The surface this antibody Fv covers is a pair of neighboring loops on a heavy metal transporter from the Terrabacteria group, along with the strands beside them. One loop presents an asparagine and an aspartate. The other displays a phenylalanine, an isoleucine and a serine, with a glutamine and an arginine just beyond.

The target, possibly a single domain of the transporter: MRKIARIENLDCAVCAAKLEKAISDIAGVNAASLNFISQRLSLDINDAEYASAVEKIHKVAKKLEPDCVIKGL

The starting binder: VH: EVQLVESGGGLVQPGGSLRLSCAASGFTFSSSDMSWVRQAPGKGLEWVSLIRARRGTTYYADSVKGRFTISRDNSKNTLYLQMNSLRAEDTAVYYCARYPITEDGSYFDVWGQGTLVTVSS VL: DIQMTQSPSSLSASVGDRVTITCQASQDINSFLNWYQQKPGKAPKLLIYDASKLQTGVPSRFSGSGSGTDFTFTISSLQPEDIATYYCQQDDALPITFGQGTKVEIK

In silico complex, binder last:
Amino acid sequence: MRKIARIENLDCAVCAAKLEKAISDIAGVNAASLNFISQRLSLDINDAEYASAVEKIHKVAKKLEPDCVIKGL
Amino acid sequence: EVQLVESGGGLVQPGGSLRLSCAASGFTFSSSDMSWVRQAPGKGLEWVSLIRARRGTTYYADSVKGRFTISRDNSKNTLYLQMNSLRAEDTAVYYCARYPITEDGSYFDVWGQGTLVTVSS
Amino acid sequence: DIQMTQSPSSLSASVGDRVTITCQASQDINSFLNWYQQKPGKAPKLLIYDASKLQTGVPSRFSGSGSGTDFTFTISSLQPEDIATYYCQQDDALPITFGQGTKVEIK
């Protein structure tokens, strides 16, 4: 399943790269692409693991970038 | 009607300084990311700088970093570009552009007419 | 920096012809690719965003496609008012970069 989410309050390229890597490493996430300029998070998530992956995405984001906000998952 | 009007261009000697202004109207300026994009005579488009509406974070092309400063005054609906240590290669038409972010991405949707900066001895 | 290479640099076509311009990115930019039209003496105008989406008010003869590194811009039936230079632009990474432009003329 492909999903496009909005991600706000992420203004640093290094920070975005670390978060992108962390999200791409989540079980059930087949691919992740984070564009902090356009505030887009593009995801390819295994359908069967969708709910679990989304929960982990939010947890990882809160841990690494407490101020960022992910919408549309 | 959304409108952007640049001013402050002109002839300046190398090493000089110039401040460009962009007056915005017809939209909520304080909520909009804004950018400067330039075009040397007969050449293509080159992104110069971007300023976020939220938190005011700024970004610059390497060619201008340390010499140019983008800023905004939300009370005056005005975007600025302070250009210091000007060089001949900074000669260009400077465009002010609105940079909206939507659910599908971001783009330069409204542009001013541009203001010419000429850096010459 | 992400280099954006357009082909061709210029072209001439007759009214009613299909015109195709390509844009190649030096790395995968997903769909973060926009197309602009610039008529002589005027500011650029956004035509296509997100690789394929038509900006409000832009005629349907303009279209875009592609993802990753290879993108295509098409004018399905060239009109006299389409004489302009066309630019692709990426914003997947800073610095934001434009292609070198493609000048379109009428034969």

All structures and binding outcomes here are computational estimates, and none has been measured. H: and L: mark the binder's heavy and light chains, and residues without a prefix are the target's. Numbering is sequential along each chain rather than following an antibody scheme.

At the start, CDR-H2 surrounds Asp11 with salt bridges from H:Arg52 and H:Arg55 and hydrogen bonds from H:Thr57 and H:Tyr59. Phe36 and Ile37 rest against L:Leu94, helped by H:Tyr59 and H:Tyr99 respectively. CDR-H3 runs past Ser38 and Gln39, and L:Asp50 pairs with Arg40. Each mutant is built on and compared with the best design so far, which I call the working design.

Here's what H:Arg54His does to this binder: it lowers predicted affinity. The CDR-H2 arginine hydrogen-bonds to Asn9. Histidine can form hydrogen bonds too, but it is shorter and mostly uncharged, so it may not reach. The mutant has no reliable modelled placement on the target, which leaves that explanation tentative.

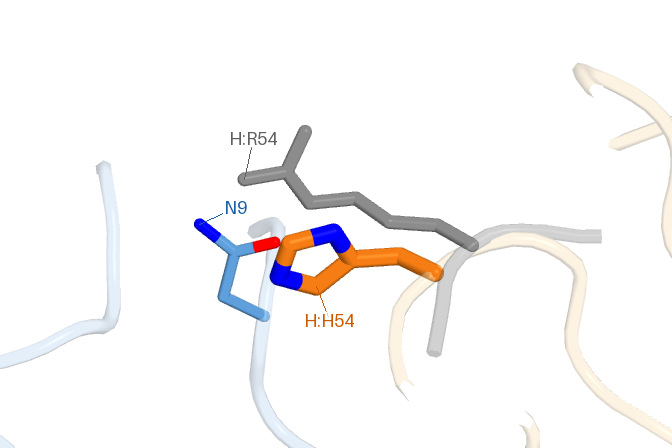
H:Arg54His beside Asn9, with the old side chain in gray, the new one in orange and target residues in blue. Here and below, any dashes link polar atoms that lie close in one sampled model; the discussion ignores those that don't recur across predictions.

H:Gly105Leu, in CDR-H3, greatly weakens predicted binding. The glycine only grazes Arg40, and the leucine version cannot be positioned with confidence. Glycine takes little room and allows backbone angles that other residues resist, so my guess is that leucine crowds the interface or reshapes the loop.

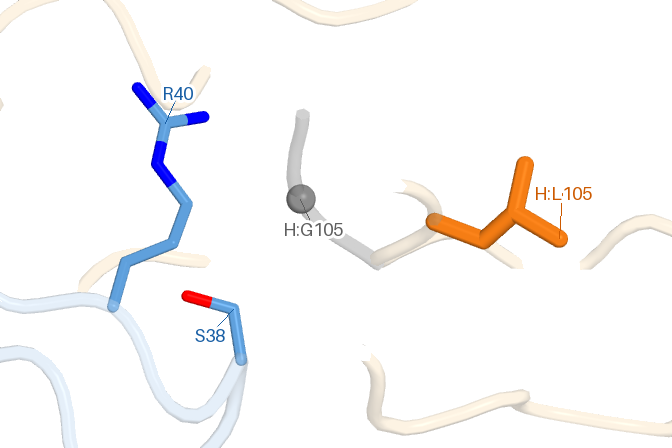
H:Gly105Leu with Ser38 and Arg40, overlaid on the earlier design's pose.

H:Glu103Leu renders the modelled binder much less sticky. This CDR-H3 glutamate has only glancing contact with Arg6 and Arg40, and the mutant's binding geometry is uncertain. Such light contacts don't explain so large a drop, though leucine might alter the shape the loop prefers.

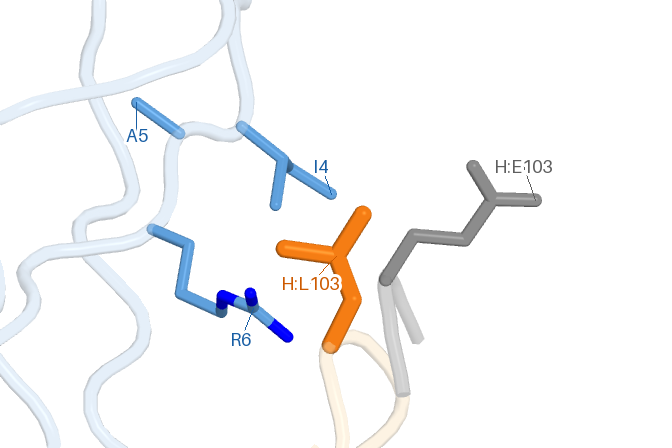
H:Glu103Leu near Ile4, Ala5 and Arg6.

If I had to sum up the prediction for H:Ser106Thr in a word, it'd be worse. The serine, also in CDR-H3, sits against Ser38. Threonine keeps the hydroxyl and adds just a methyl group, yet no dependable complex emerges. That suggests a snug spot with little tolerance for branching.

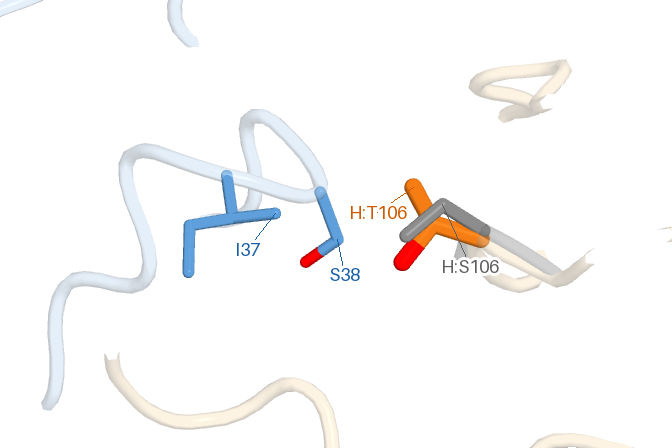
H:Ser106Thr with Ile37 and Ser38, superimposed on the earlier design's pose.

What H:Arg55Tyr does is lower predicted affinity sharply. Tyrosine has no positive charge with which to replace the arginine's salt bridge to Asp11, and its ring is far less adaptable. Where the mutant sits is unclear, but losing that charge pairing is a plausible cause.

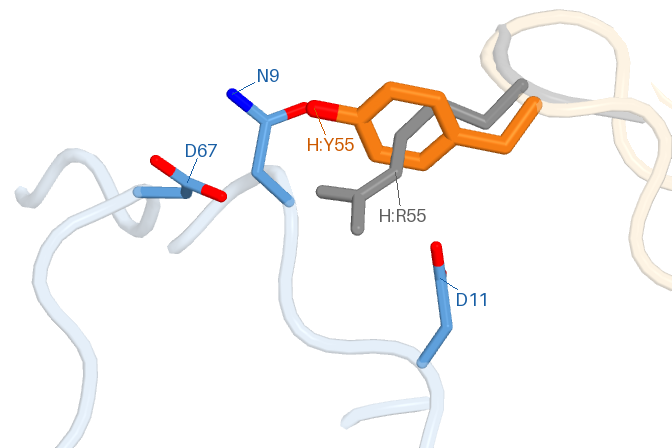
H:Arg55Tyr with Asn9, Asp11 and Asp67, shown on the earlier design's pose.

L:Asn30Ser, in CDR-L1, leaves predicted binding about as it is. The asparagine merely brushes Ser33 and Ser42, and the shorter serine makes no consistent contact. There seems to be little to lose in this exchange, so the working design keeps its asparagine.

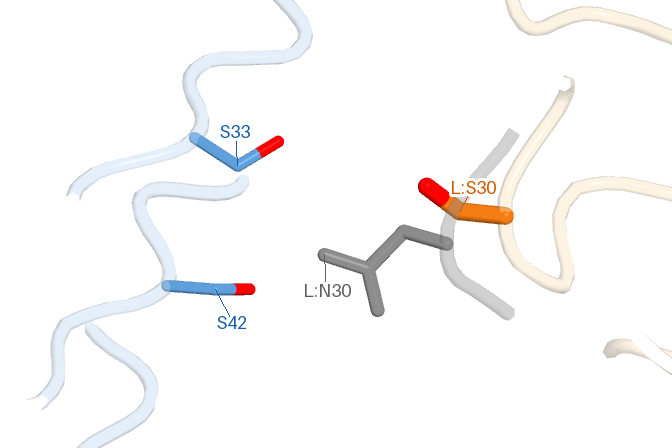
L:Asn30Ser near Ser33 and Ser42.

With L:Asp91His, the modelled binder is hardly more or less sticky. This CDR-L3 position hydrogen-bonds to Asn35 through its own backbone, both before and after the edit. A main-chain bond can survive a big change in side-chain chemistry, which probably explains the tolerance. The edit is not carried forward.

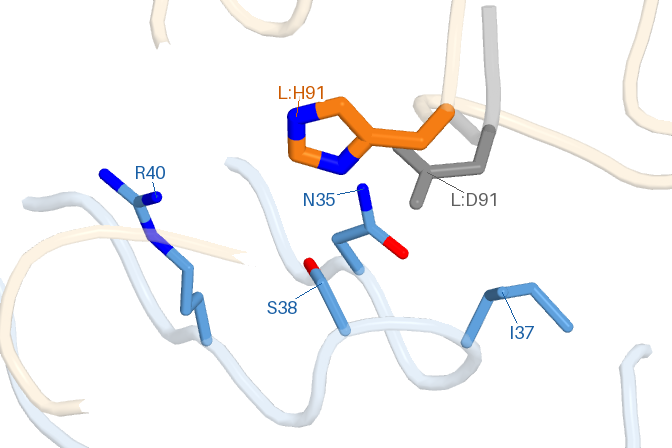
L:Asp91His with Asn35, Ile37, Ser38 and Arg40.

The short verdict on H:Arg52Glu/H:Arg55Val is much worse predicted binding. Both arginines pair with Asp11, and H:Arg52 also lies against Ile37 and hydrogen-bonds to the backbone of Phe36 and Ile37. The edits remove both positive charges and introduce a negative one, so repulsion from Asp11 is a reasonable suspicion. There is no trustworthy model of this complex, and I can't divide the blame between the edits.

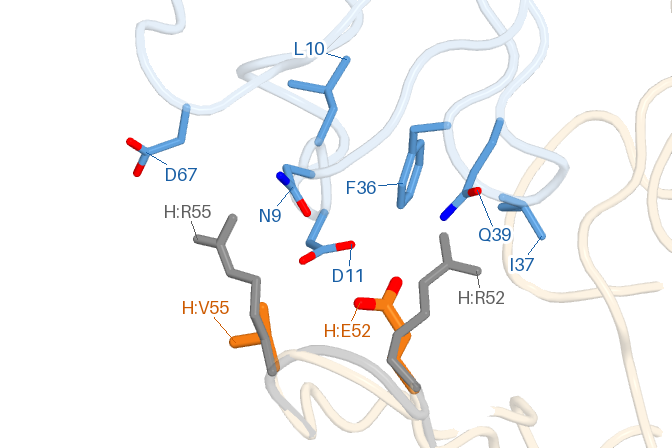
H:Arg52Glu/H:Arg55Val on the earlier design's pose, with Asp11, Phe36, Ile37 and nearby target residues.

Here's the effect of H:Ser106Gly: predicted affinity falls steeply. Glycine removes the side chain that meets Ser38, and the mutant's orientation is unresolved. Since threonine also does poorly, smaller is evidently no cure. Serine may both fill a small space and restrain a loop that already has a glycine next door.

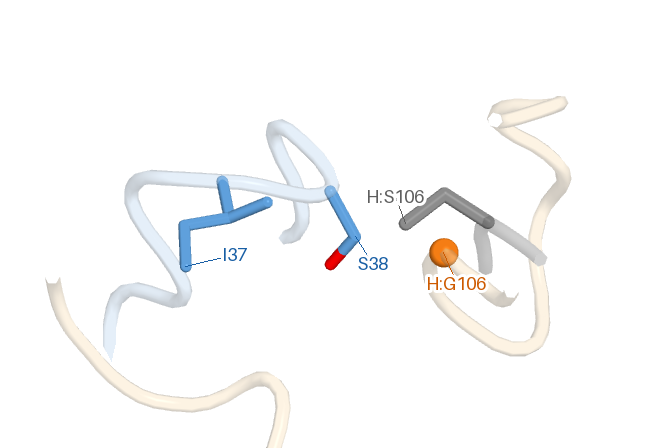
H:Ser106Gly beside Ile37 and Ser38.

L:Asn30Arg greatly strengthens predicted binding. Where asparagine only skims Ser33 and Ser42, arginine forms a salt bridge with Glu20 on a target helix and hydrogen-bonds to Ser33 and the backbone of Leu34. Across the interface, H:Arg55 also gains a salt bridge to Asp67. The likely lesson is that a long, positively charged hydrogen-bond donor finds partners beyond the reach of asparagine or serine. This becomes the working design.

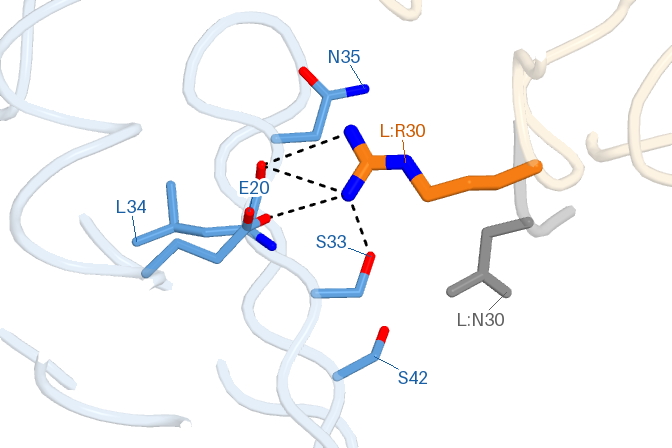
L:Asn30Arg with Glu20, Ser33, Leu34, Asn35 and Ser42.

H:Arg55Lys makes the binder less sticky in the prediction. In the working design, the arginine lies against Asn9 and bridges to both Asp11 and Asp67. Lysine keeps the Asn9 contact but neither salt bridge. Charge alone appears insufficient, presumably because arginine's broad guanidinium group can span carboxylates that lysine's compact amine cannot.

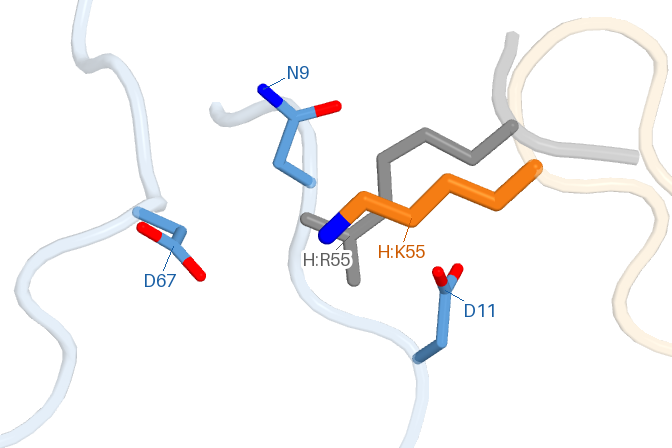
H:Arg55Lys among Asn9, Asp11 and Asp67.

Summed up briefly, the forecast for H:Arg55Gly is far worse. Glycine has no lasting contact with the target, so the Asn9 packing goes along with the salt bridges. H:Thr57 also loses its hydrogen bond to Asp11, and the H:Ile101 backbone loses the one it makes to Arg6 in the working design. The arginine seems to help seat other parts of the heavy chain.

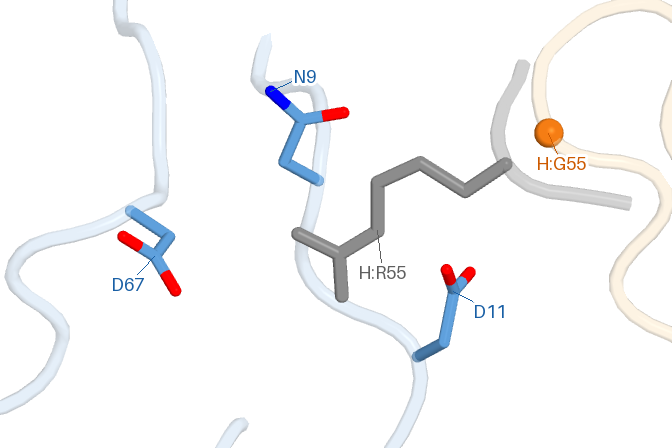
H:Arg55Gly with Asn9, Asp11 and Asp67.

What H:Ser106Thr/L:Ala93Asn does is reduce predicted affinity. Locally, little changes: threonine meets Ser38 as serine does, and the CDR-L3 asparagine is as marginal a neighbor of Ile37 as alanine. Farther away, the H:Arg55 salt bridge to Asp67 and the H:Ile101 backbone bond to Arg6 disappear, hinting at a shift in seating. Threonine's earlier result makes it a suspect, but the asparagine's share is unknown.

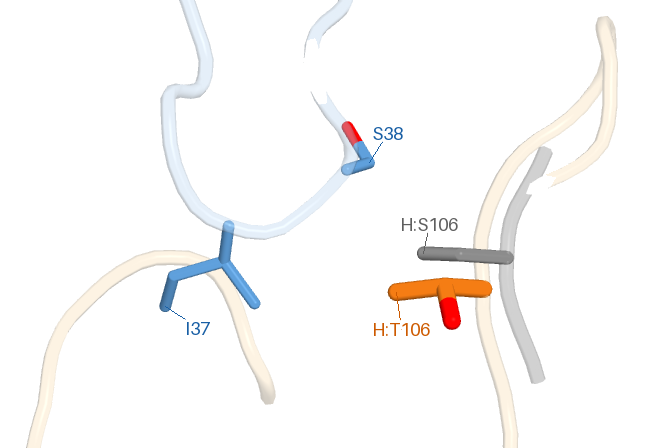
The H:Ser106Thr edit of this mutant, beside Ile37 and Ser38.

H:Ser106Asp weakens predicted binding by a wide margin. It puts a larger, charged group where serine fits against Ser38, and the resulting complex is too uncertain to read contacts from. Taking a carboxylate out of water is costly without a good partner, which could add to a poor fit.

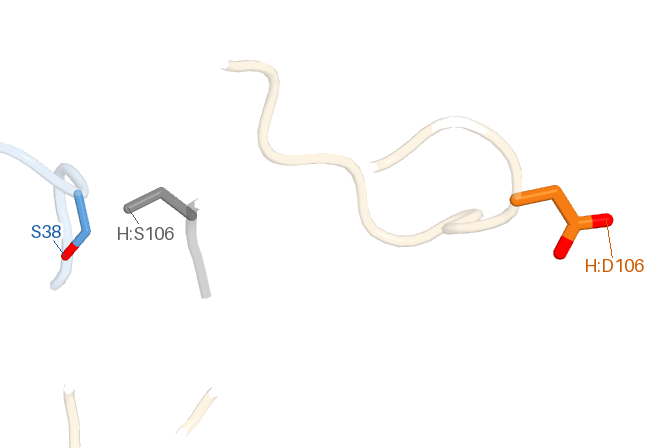
H:Ser106Asp next to Ser38, placed on the earlier design's pose.

H:Ser106Asn leaves the modelled binder less sticky. Asparagine gives up the packing against Ser38 and makes only a faint contact with Arg40. H:Ile101 loses its Ser38 packing and its backbone bond to Arg6, while H:Arg52 stops packing against Ile37. Even an uncharged polar replacement disturbs its neighbors, so serine's particular size and shape seem to matter.

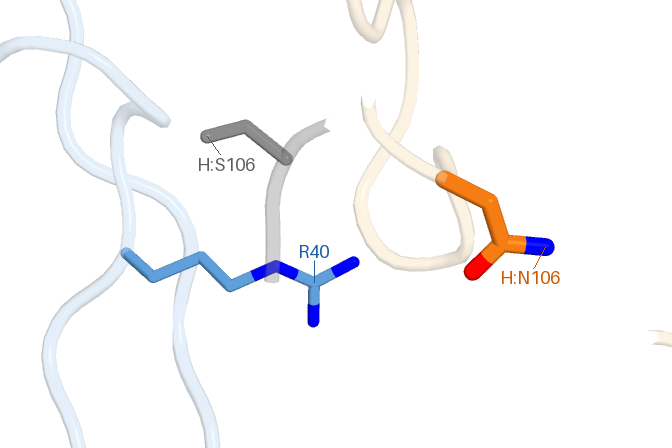
H:Ser106Asn near Arg40, with the old binder laid onto the new pose.

In a word, the prediction for H:Ile101Thr is better. The CDR-H3 isoleucine packs against Ser38 and Gln39 and bonds to Arg6 through its backbone. Threonine preserves all of that and adds hydrogen bonds to Arg6 and Gln39. Both residues branch at the beta carbon, so threonine plausibly keeps the fit while offering a hydroxyl to polar surroundings. It joins L:Arg30 in the working design.

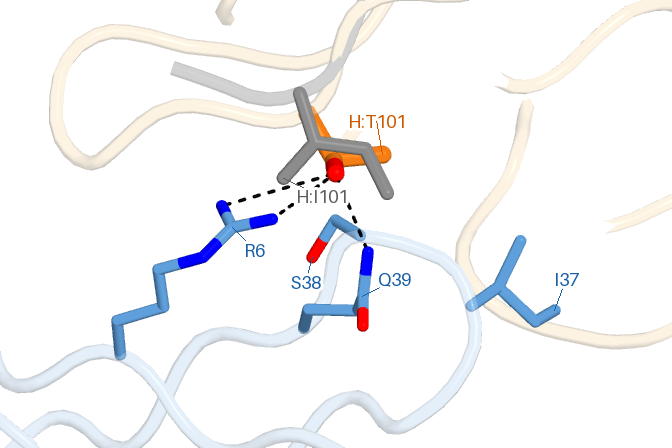
H:Ile101Thr with Arg6, Ile37, Ser38 and Gln39.

Here's what L:Phe32Tyr/L:Asp92Asn does: it raises predicted affinity. In CDR-L1, tyrosine retains phenylalanine's packing against Asn35 and Arg40 and extends it to Ser38. In CDR-L3, asparagine removes a negative charge but, like aspartate, only grazes Asn35 and Ile37. Elsewhere, H:Arg55 gains a hydrogen bond to the backbone of Asn9, and the H:Glu103 backbone gains one to Arg40. Tyrosine shows the more visible local change, but neither edit is tested alone, so the credit belongs to the pair. Both enter the working design.

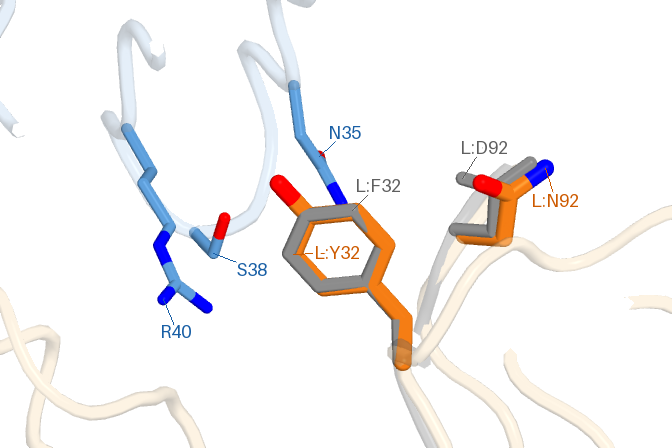
L:Phe32Tyr/L:Asp92Asn with Asn35, Ser38 and Arg40.

H:Glu103Pro leaves predicted binding essentially unchanged. The backbone hydrogen bond to Arg40 survives, so the glutamate's charge looks dispensable here. That argues against blaming the leucine result simply on lost charge, although the two are tested in different backgrounds. Proline may suit the loop's shape in a way leucine does not. The working design keeps glutamate.

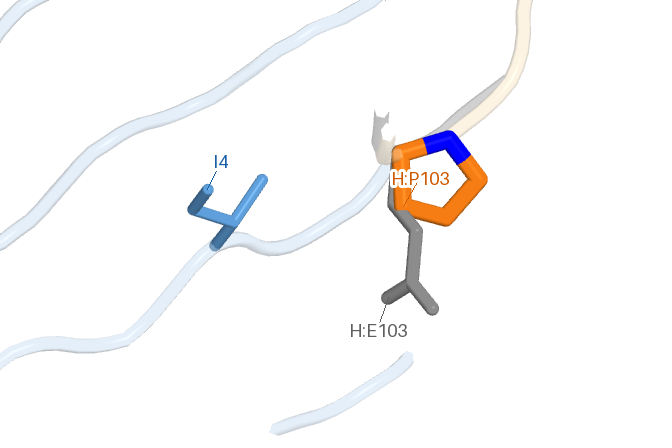
H:Glu103Pro near Ile4.

The best design overall carries H:Ile101Thr/L:Asn30Arg/L:Phe32Tyr/L:Asp92Asn. Its predicted binding is far better than the start's, and its interface is modelled with confidence.

Its sequence is: VH: EVQLVESGGGLVQPGGSLRLSCAASGFTFSSSDMSWVRQAPGKGLEWVSLIRARRGTTYYADSVKGRFTISRDNSKNTLYLQMNSLRAEDTAVYYCARYPTTEDGSYFDVWGQGTLVTVSS VL: DIQMTQSPSSLSASVGDRVTITCQASQDIRSYLNWYQQKPGKAPKLLIYDASKLQTGVPSRFSGSGSGTDFTFTISSLQPEDIATYYCQQDNALPITFGQGTKVEIK

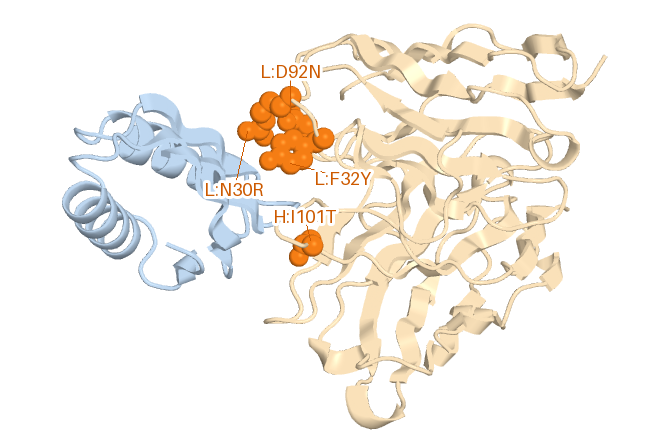
The whole final complex, with the target in pale blue, the binder in pale orange and side chains that differ from the start as orange spheres.

For this target, the predictions favor arginines facing its acidic residues. H:Arg55 spans Asp11 and Asp67, backed by H:Thr57 and H:Tyr59 at Asp11. H:Arg54 engages Asn9 and, in the final model, Glu8. L:Arg30 reaches Glu20 and the strand at Ser33 and Leu34. H:Arg52 ends up holding the backbone of Phe36 and Ile37, while H:Tyr59, H:Tyr99 and L:Leu94, none of them varied here, cover those hydrophobic side chains.

Around Ser38 and Gln39, the models prefer small, precisely fitting residues: threonine at H:101, glycine at H:105 and serine at H:106. Arg40 is met by the negative charge of L:Asp50 and the aromatic ring of L:Tyr32, the latter favored together with L:Asn92. L:Lys53 puts a like charge close to Arg40, a possible liability that remains untested. L:91 and H:103 bond through their backbones and tolerate histidine and proline respectively.

The predictions argue against replacing the CDR-H2 arginines, even with lysine at H:55, against leucine at H:103 or H:105, and against making H:Ser106 either larger or smaller. They favor keeping that close fit intact while adding side chains that reach polar partners on the target.